Scientist: A tryptophan sits in the loop between a helix and a strand at this site on the target, an XdhC Rossmann domain-containing protein, or possibly one domain of it. Here are the sequences.

Target: MTDTCRLHVVGDGPVAEALLTLAAPLGWSVTSSTDDPGVPGGVDALVVTSHHDGVDGPAIRAGLEAGTAYIGGMGSRRTQERRREWLLENGVAEEALATVHAPIGLDIGANAPGEIAVAILAEVIAVRAGRTAAGSVGDRQGPIHPDLPAGDAYCPGG

Starting minibinder: MSYEGLSREERKRARRKRLIRIYRKNSAVLRRRFRELLSAEEPDPEALSAARENILWLTKAFIASMREVAR

Predicted complex (target, then binder):
Amino acid sequence: MTDTCRLHVVGDGPVAEALLTLAAPLGWSVTSSTDDPGVPGGVDALVVTSHHDGVDGPAIRAGLEAGTAYIGGMGSRRTQERRREWLLENGVAEEALATVHAPIGLDIGANAPGEIAVAILAEVIAVRAGRTAAGSVGDRQGPIHPDLPAGDAYCPGG
Amino acid sequence: MSYEGLSREERKRARRKRLIRIYRKNSAVLRRRFRELLSAEEPDPEALSAARENILWLTKAFIASMREVAR
């Protein structure tokens, strides 16, 4: 059951609603808050979709303090800079901030709220799978199935 | 502006209703998956245990969220 993710979404706008709608059929467990920056224990992914100064920064800090594996935030460049400044001023180290996905989501040309939610969920999936970037499966580097890639059994034909 | 003037109680009620809606949909999916695992010809005990743990986590998180909204 490695496909299960415990997702917490902060906010109640169109992207938040799309996230909650799309993640449940994936078999993920989803929770949400609007005005409460607290993060439930045991969350695997925290997604902040709001842009309220009193909620966004504290929610990200709470997620970092809880050791949440994926943390991401929506917002314009200006919102991201303001949030970064608040977090630094409120005890979050630069190294921890570097782990936060902002701007959130894979860069797939998403525009509509549902498409943005797909880009976010895909990024959560990629990070949980240990990927730092995602591409098309058909564009993988090298042969699709190299003849001999098996641990120490690699054939020295080349 | 009636939306900006919503009372504290009206906002709590709206947020409670939203949380219940999310929980009902998510719980239904998770419980369906559990029933499917249980109905397999050879049910996998580890998969069943994991599915049950996720339902329990969801319910605990939902209860906590409802308490927070009630404040």
């Amino acid at each position: 059951m490695t496909d299960t993710c415990r997702l917490h979404v902060v906010g109640d706008g169109p992207v938040a609603e799309a996230l909650l709608t799309l993640a449940a059929p994936l078999g993920w467990s989803v929770t949400s808050s609007t005005d409460d920056p607290g993060v439930p224990g045991g969350v695997d992914a925290l997604v902040v979709t709001s842009h309220h100064d009193g909620v966004d920064g504290p929610a990200i800090r709470a997620g970092l303090e809880a050791g949440t594996a994926y943390i991401g935030g929506m917002g314009s460049r200006r919102t991201q800079e303001r949030r970064r400044e608040w977090l630094l001023e409120n005890g979050v180290a630069e190294e921890a901030l570097a782990t936060v996905h902002a701007p959130i989501g894979l860069d797939i040309g998403a525009n509509a709220p549902g498409e943005i939610a797909v880009a976010i969920l895909a990024e959560v999936i990629a990070v949980r799978a240990g990927r730092t970037a995602a591409g098309s499966v058909g564009d993988r580097q090298g042969p699709i199935h190299p003849d001999l890639p098996a641990g120490d059994a690699y054939c020295p034909g080349g | 502006m009636s939306y900006e003037g919503l009372s504290r109680e009206e906002r709590k009620r709206a947020r409670r209703k939203r949380l219940i809606r999310i929980y009902r949909k998510n719980s239904a999916v998770l419980r369906r998956r559990f029933r499917e695992l249980l109905s397999a010809e050879e049910p996998d005990p580890e998969a069943l245990s994991a599915a049950r743990e996720n339902i329990l986590w969801l319910t605990k998180a939902f209860i906590a969220s409802m308490r927070e909204v009630a404040r």

How does the pair fit together?

Colleague: All the structures and outcomes here are computer predictions, with nothing measured. That tryptophan is the target's W28, and the binder brings two helices to the surface around it. From the first, N26 hydrogen-bonds to the backbone of target W28 and V30. From the second, W57 rests against target R6, S29, T31 and V43. Each round makes one swap in the template, meaning the best design so far.

Scientist: What happens with E53M, in the binder's second helix?

Colleague: It is a large predicted loss. E53 only grazes target R6, yet with methionine the binder has no reliable placement. A negative charge near that arginine may matter, though so faint a contact hardly explains the size of the drop.

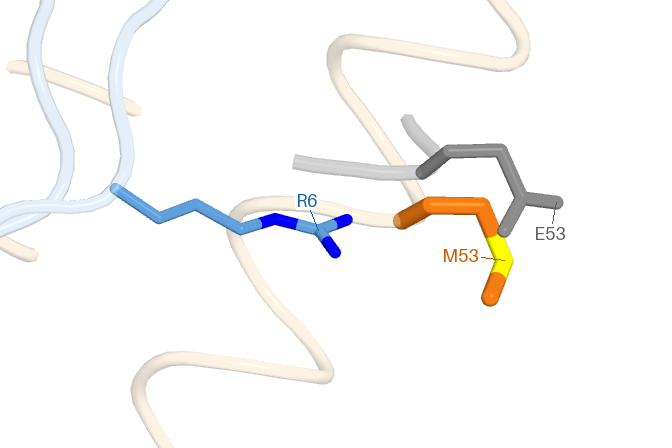
E53M beside target R6, with the old side chain in gray, the new one in orange and target residues in blue. In every panel, a dashed line is a polar contact in that particular model; only those that persist from model to model count as bonds in the text.

Scientist: And L30F, in the first helix?

Colleague: That is expected to hurt badly. L30 lies against target G27 and S29, and the phenylalanine version finds no convincing pose. Glycine has no side chain, so the binder comes close to the target's backbone here, perhaps too close for a rigid ring.

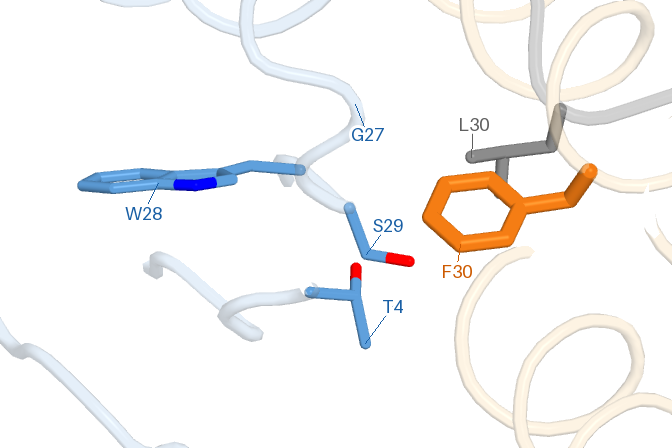
L30F with target T4, G27, W28 and S29.

Scientist: What does A47E do in the second helix?

Colleague: The predicted effect is negative. A47 has no lasting contact with the target, but glutamate leaves the binder's position uncertain. The contacts offer no reason why.

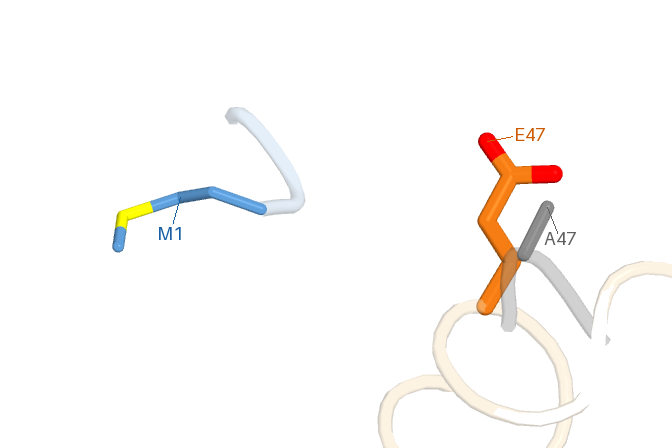
A47E near target M1.

Scientist: How about L30Y?

Colleague: It is computed to be strongly unfavorable. Leucine's fit against target G27 and S29 gives way to an unsettled complex. Tyrosine and phenylalanine fare alike, which points to the shared ring more than the hydroxyl.

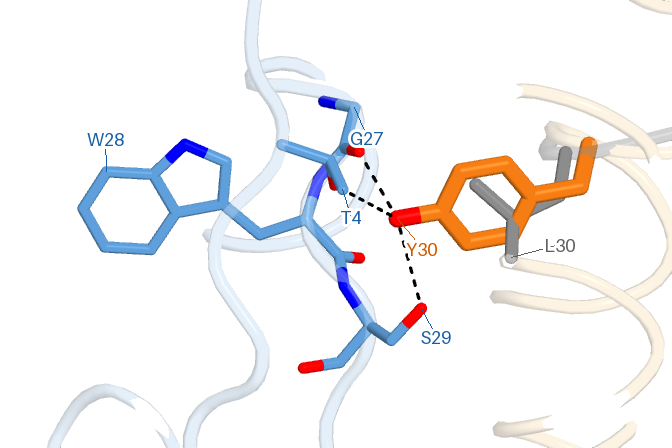
L30Y with target T4, G27, W28 and S29.

Scientist: What comes of S65M, late in the second helix?

Colleague: A predicted gain, and it joins the template. Serine just brushes target S32, whereas methionine settles against target T31. The long, flexible side chain probably covers nonpolar surface that serine cannot reach, enough to offset binder L58 losing touch with target S29.

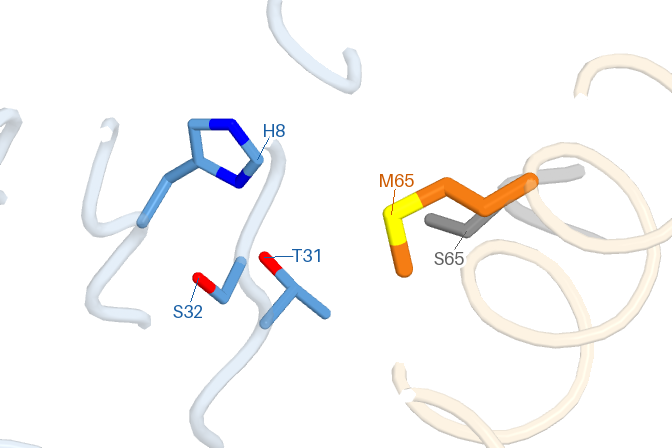
S65M with target H8, T31 and S32.

Scientist: And E68V, near the end of that helix?

Colleague: The predicted effect is sharply negative. E68 sits close to target D36, so removing its charge might seem a relief, but valine yields no dependable pose. The contacts don't account for this, although valine is generally a poor helix former.

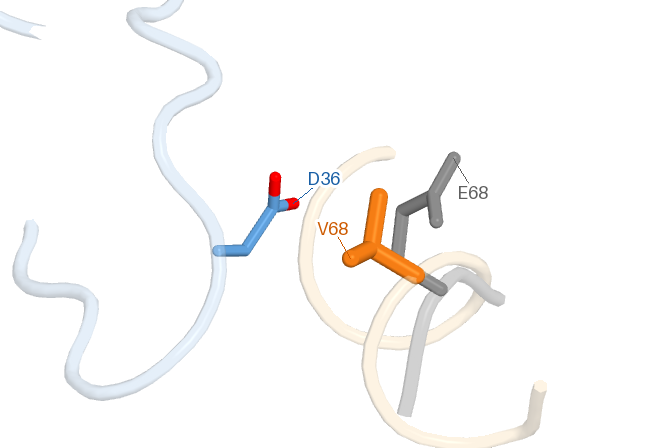
E68V laid onto the earlier design's pose, beside target D36.

Scientist: How does R18F fare in the first helix?

Colleague: It is computed to be favorable and is carried forward. Arginine makes a salt bridge with target E17, touches D12, and hydrogen-bonds to S32 and the G11 backbone. Phenylalanine instead leans against target E17 and L20, and the pose shifts. Binder R15 leaves target D35 for D12 and S32, and binder E68 meets target S33. Binder R21 loses its salt bridge to target E17, and N26 its bond to target W28. Burying nonpolar surface, together with the new seating, seems to outweigh the polar losses.

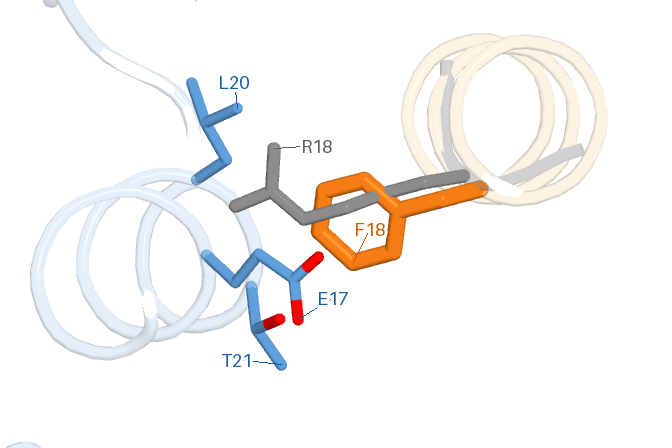
R18F with target E17, L20 and T21, the old binder laid onto the new pose.

Scientist: What if that position changes again, with F18H?

Colleague: That is expected to hurt. The ring leaves target E17 and L20 for S32 and T34, hydrogen-bonding to S32, and the pose moves again. Binder M1 and Y3 gain contacts, but R15 loses target D12 and S32, and M65 loses S32. Histidine may be too polar to stay beside the leucine.

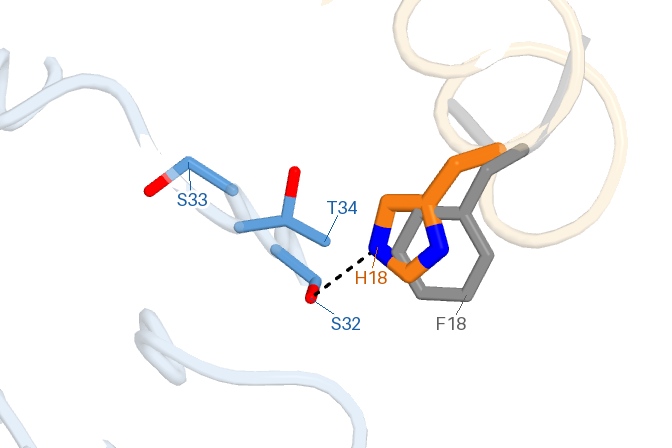
F18H with target S32, S33 and T34, the old binder laid onto the new pose.

Scientist: And R15F, a turn earlier in the helix?

Colleague: Here the predicted loss is large. R15 lies along target D12 and hydrogen-bonds to S32, while the phenylalanine variant cannot be placed with confidence. This acidic, polar patch presumably wants a positive hydrogen-bond donor.

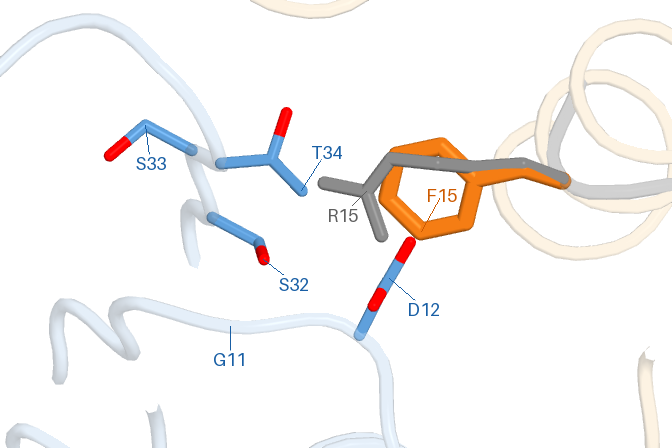
R15F laid onto the earlier design's pose, with target G11, D12, S32, S33 and T34.

Scientist: What about E68L?

Colleague: It is computed to be highly unfavorable. In the present template, E68 rests on target S33 and hydrogen-bonds to the backbone of T34, D35 and D36, despite the nearby charge of D35. Leucine cannot make those bonds, and no clear pose emerges. It suits helices well, so helix preference alone is unlikely to explain both this and valine.

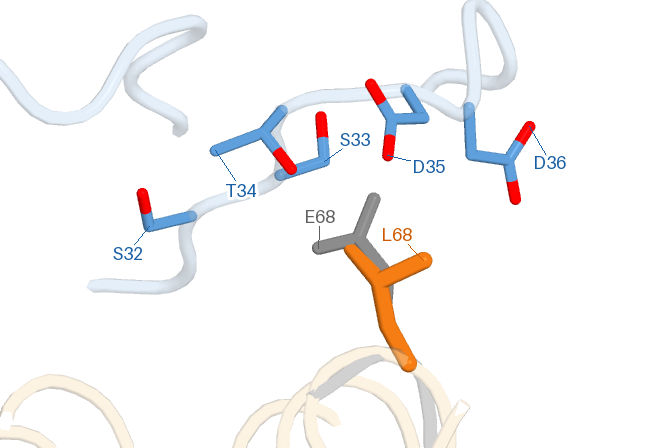
E68L laid onto the earlier design's pose, with target S32 through D36.

Scientist: Does Y3N, in the binder's opening loop, change anything?

Colleague: The predicted effect is about neutral, and the template stays as it is. Tyrosine hydrogen-bonds to target E17, while asparagine keeps no regular contact. That bond apparently adds little, as is common for exposed bonds from flexible ends.

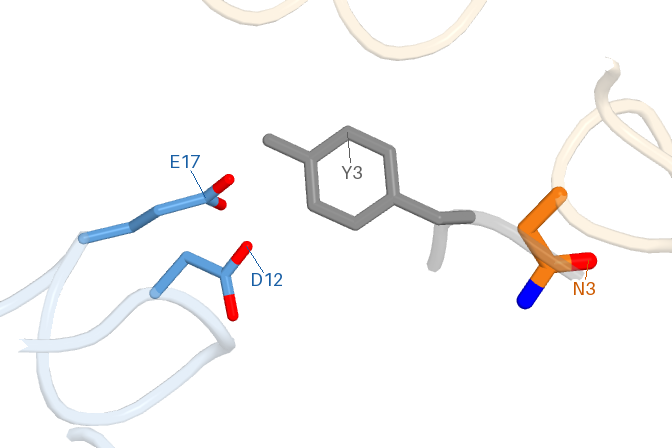
Y3N with target D12 and E17.

Scientist: What is the outcome for N26Y, in the first helix?

Colleague: It is expected to hurt severely. N26 hydrogen-bonds to the backbone of target V30, and with tyrosine the binder lacks a credible placement. A bulky ring probably cannot fit where the small amide meets the strand.

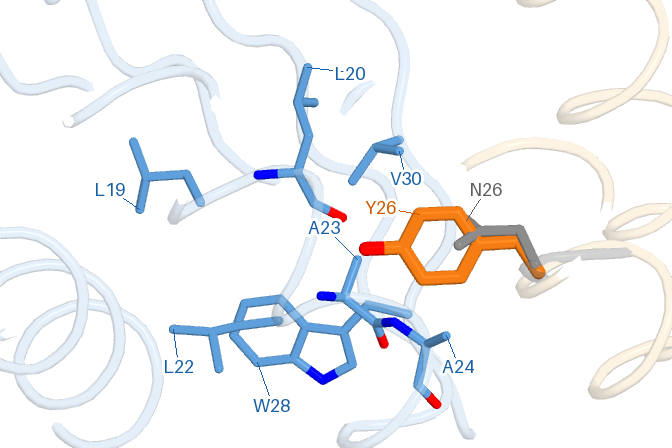
N26Y laid onto the earlier design's pose, with target L19, L20, L22, A23, A24, W28 and V30.

Scientist: And reversing a charge, with E68R?

Colleague: A predicted loss. Arginine forms a salt bridge with target D36 and bonds to the G38 backbone, and binder N26 and V29 add contacts. However, glutamate's bonds to the target's T34 to D36 backbone disappear. Those seem to be worth more than pairing opposite charges.

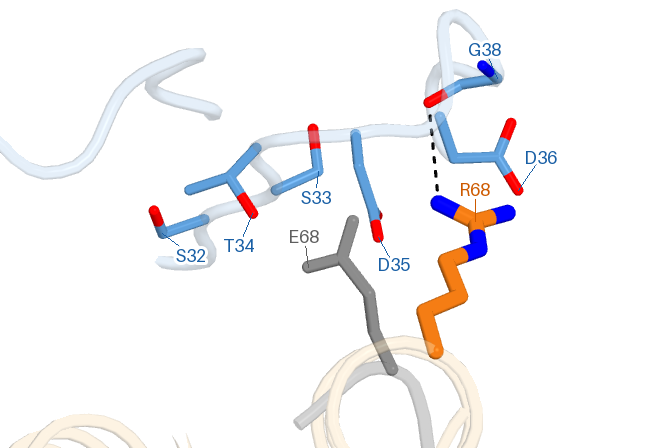
E68R with target S32 through D36, and G38.

Scientist: How does E53Y turn out?

Colleague: The predicted effect is heavily negative. Glutamate's glancing contact with target R6 is replaced by no trustworthy pose at all. Both methionine and tyrosine remove the charge, so it may matter, either across the interface or within the binder.

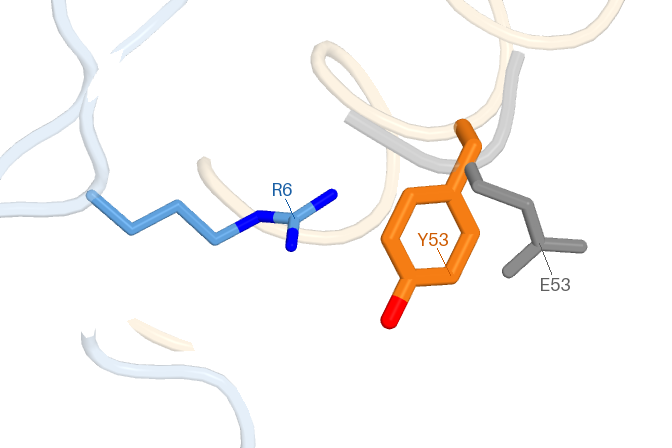
E53Y beside target R6.

Scientist: What follows from M65R?

Colleague: It is computed to be unfavorable. Methionine covers target T31 and S32. Arginine lies along S32 and S33 and hydrogen-bonds to T34 and the S32 backbone, while binder N26 and L30 gain contacts. Like serine, though, it misses target T31, which suggests that covering this threonine is what counts.

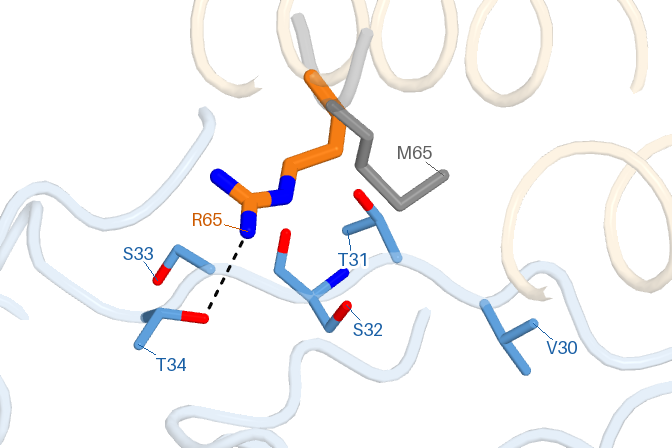
M65R with target V30 through T34.

Scientist: And N26Q, which adds just a methylene?

Colleague: That brings a large predicted loss. Glutamine still touches target V30, but its hydrogen bond moves from the V30 backbone to that of target L20. Taken with tyrosine, this suggests that the position needs asparagine's short reach as well as its amide.

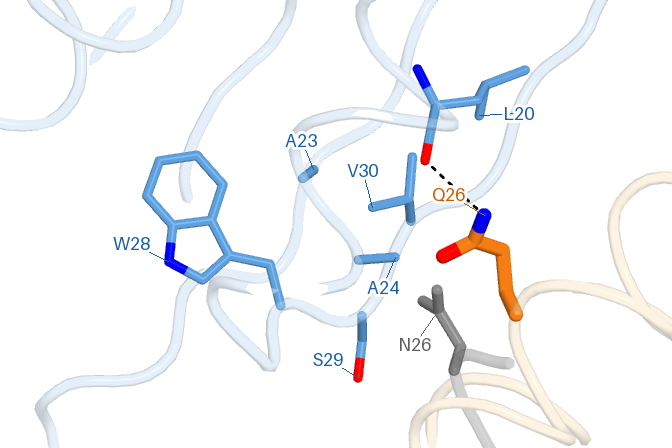
N26Q with target L20, A23, A24, W28, S29 and V30.

Scientist: What about A51K, in the second helix?

Colleague: It is expected to help, and the template takes it on. Alanine makes no consistent contact, while lysine just reaches target D3, so charge attraction may contribute. Binder N26 also gains target A24 and the W28 backbone, and L30 gains target G27. Those same contacts appear with M65R, however, so they do not guarantee a gain.

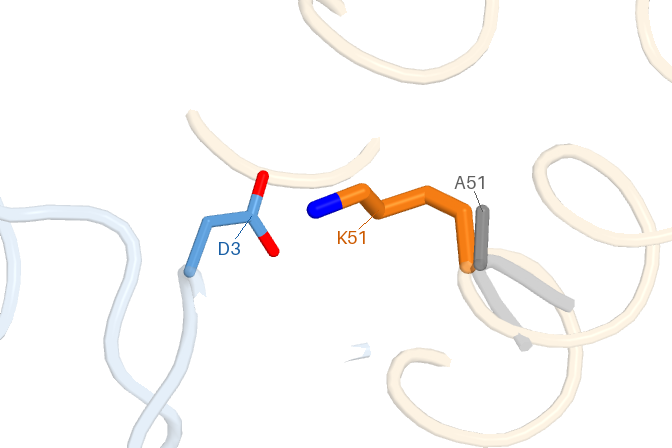
A51K near target D3.

Scientist: How does E68N compare?

Colleague: The predicted effect is negative. The shorter, neutral side chain only skims target D36, giving up S33 and the backbone bonds along that loop. A new bond from binder N54 to target T4 does not compensate. Glutamate's length and charge may both be needed to engage the backbone NH groups.

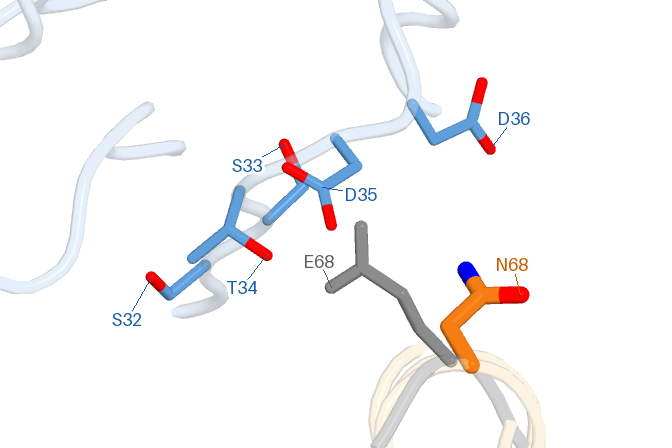
E68N with target S32 through D36.

Scientist: And L19S, in the first helix?

Colleague: It is computed to be very unfavorable. Leucine makes only light contact with target L20 and S32, and serine holds none. Binder R33 and E68 pick up contacts, but R15 loses its bond to target S32, and M65 comes off target T31. The leucine may brace its neighbors or stabilize the helix.

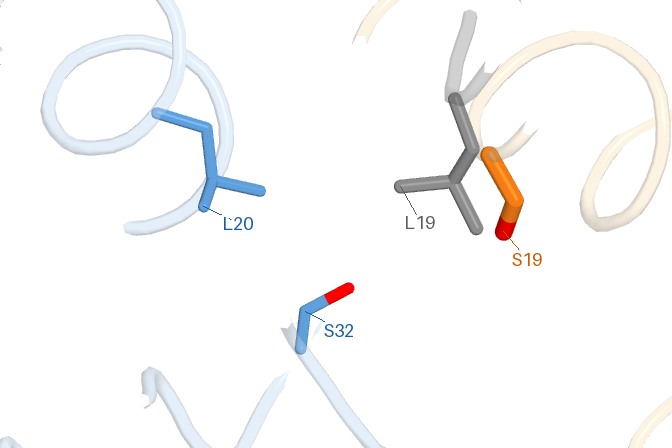
L19S with target L20 and S32.

Scientist: So which design comes out best?

Colleague: The one combining S65M, R18F and A51K. Its predicted binding is far better than the starting design's, and its interface is modelled with confidence.

Final design: MSYEGLSREERKRARRKFLIRIYRKNSAVLRRRFRELLSAEEPDPEALSAKRENILWLTKAFIAMMREVAR

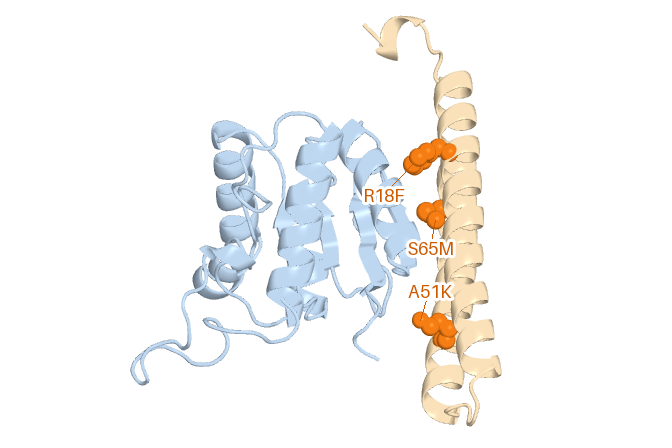
The whole final complex, with the target in pale blue, the binder in pale orange and side chains that differ from the start as orange spheres.

Scientist: What does this target want from a binder?

Colleague: The predictions favor nonpolar cover on its helix and strand, with well-placed polar groups alongside. Binder F18 and I22 cover target L20, while W57, A61 and M65 gather around target T31. Of these, only positions 18 and 65 are varied, and both prefer the large nonpolar option.

For polar contacts, they favor a short asparagine at binder position 26 for the target's W28 and V30 backbone, arginine at 15 for target D12 and S32, and glutamate at 68 for the target's T34 to D36 backbone. Lysine at 51, near target D3, is also favored.

They argue against aromatic rings at binder positions 15, 26 and 30, a longer amide at 26, and glutamate at 47. They also favor keeping L19 and E53, light as their contacts look, and keeping E68 despite its acidic neighbors on the target.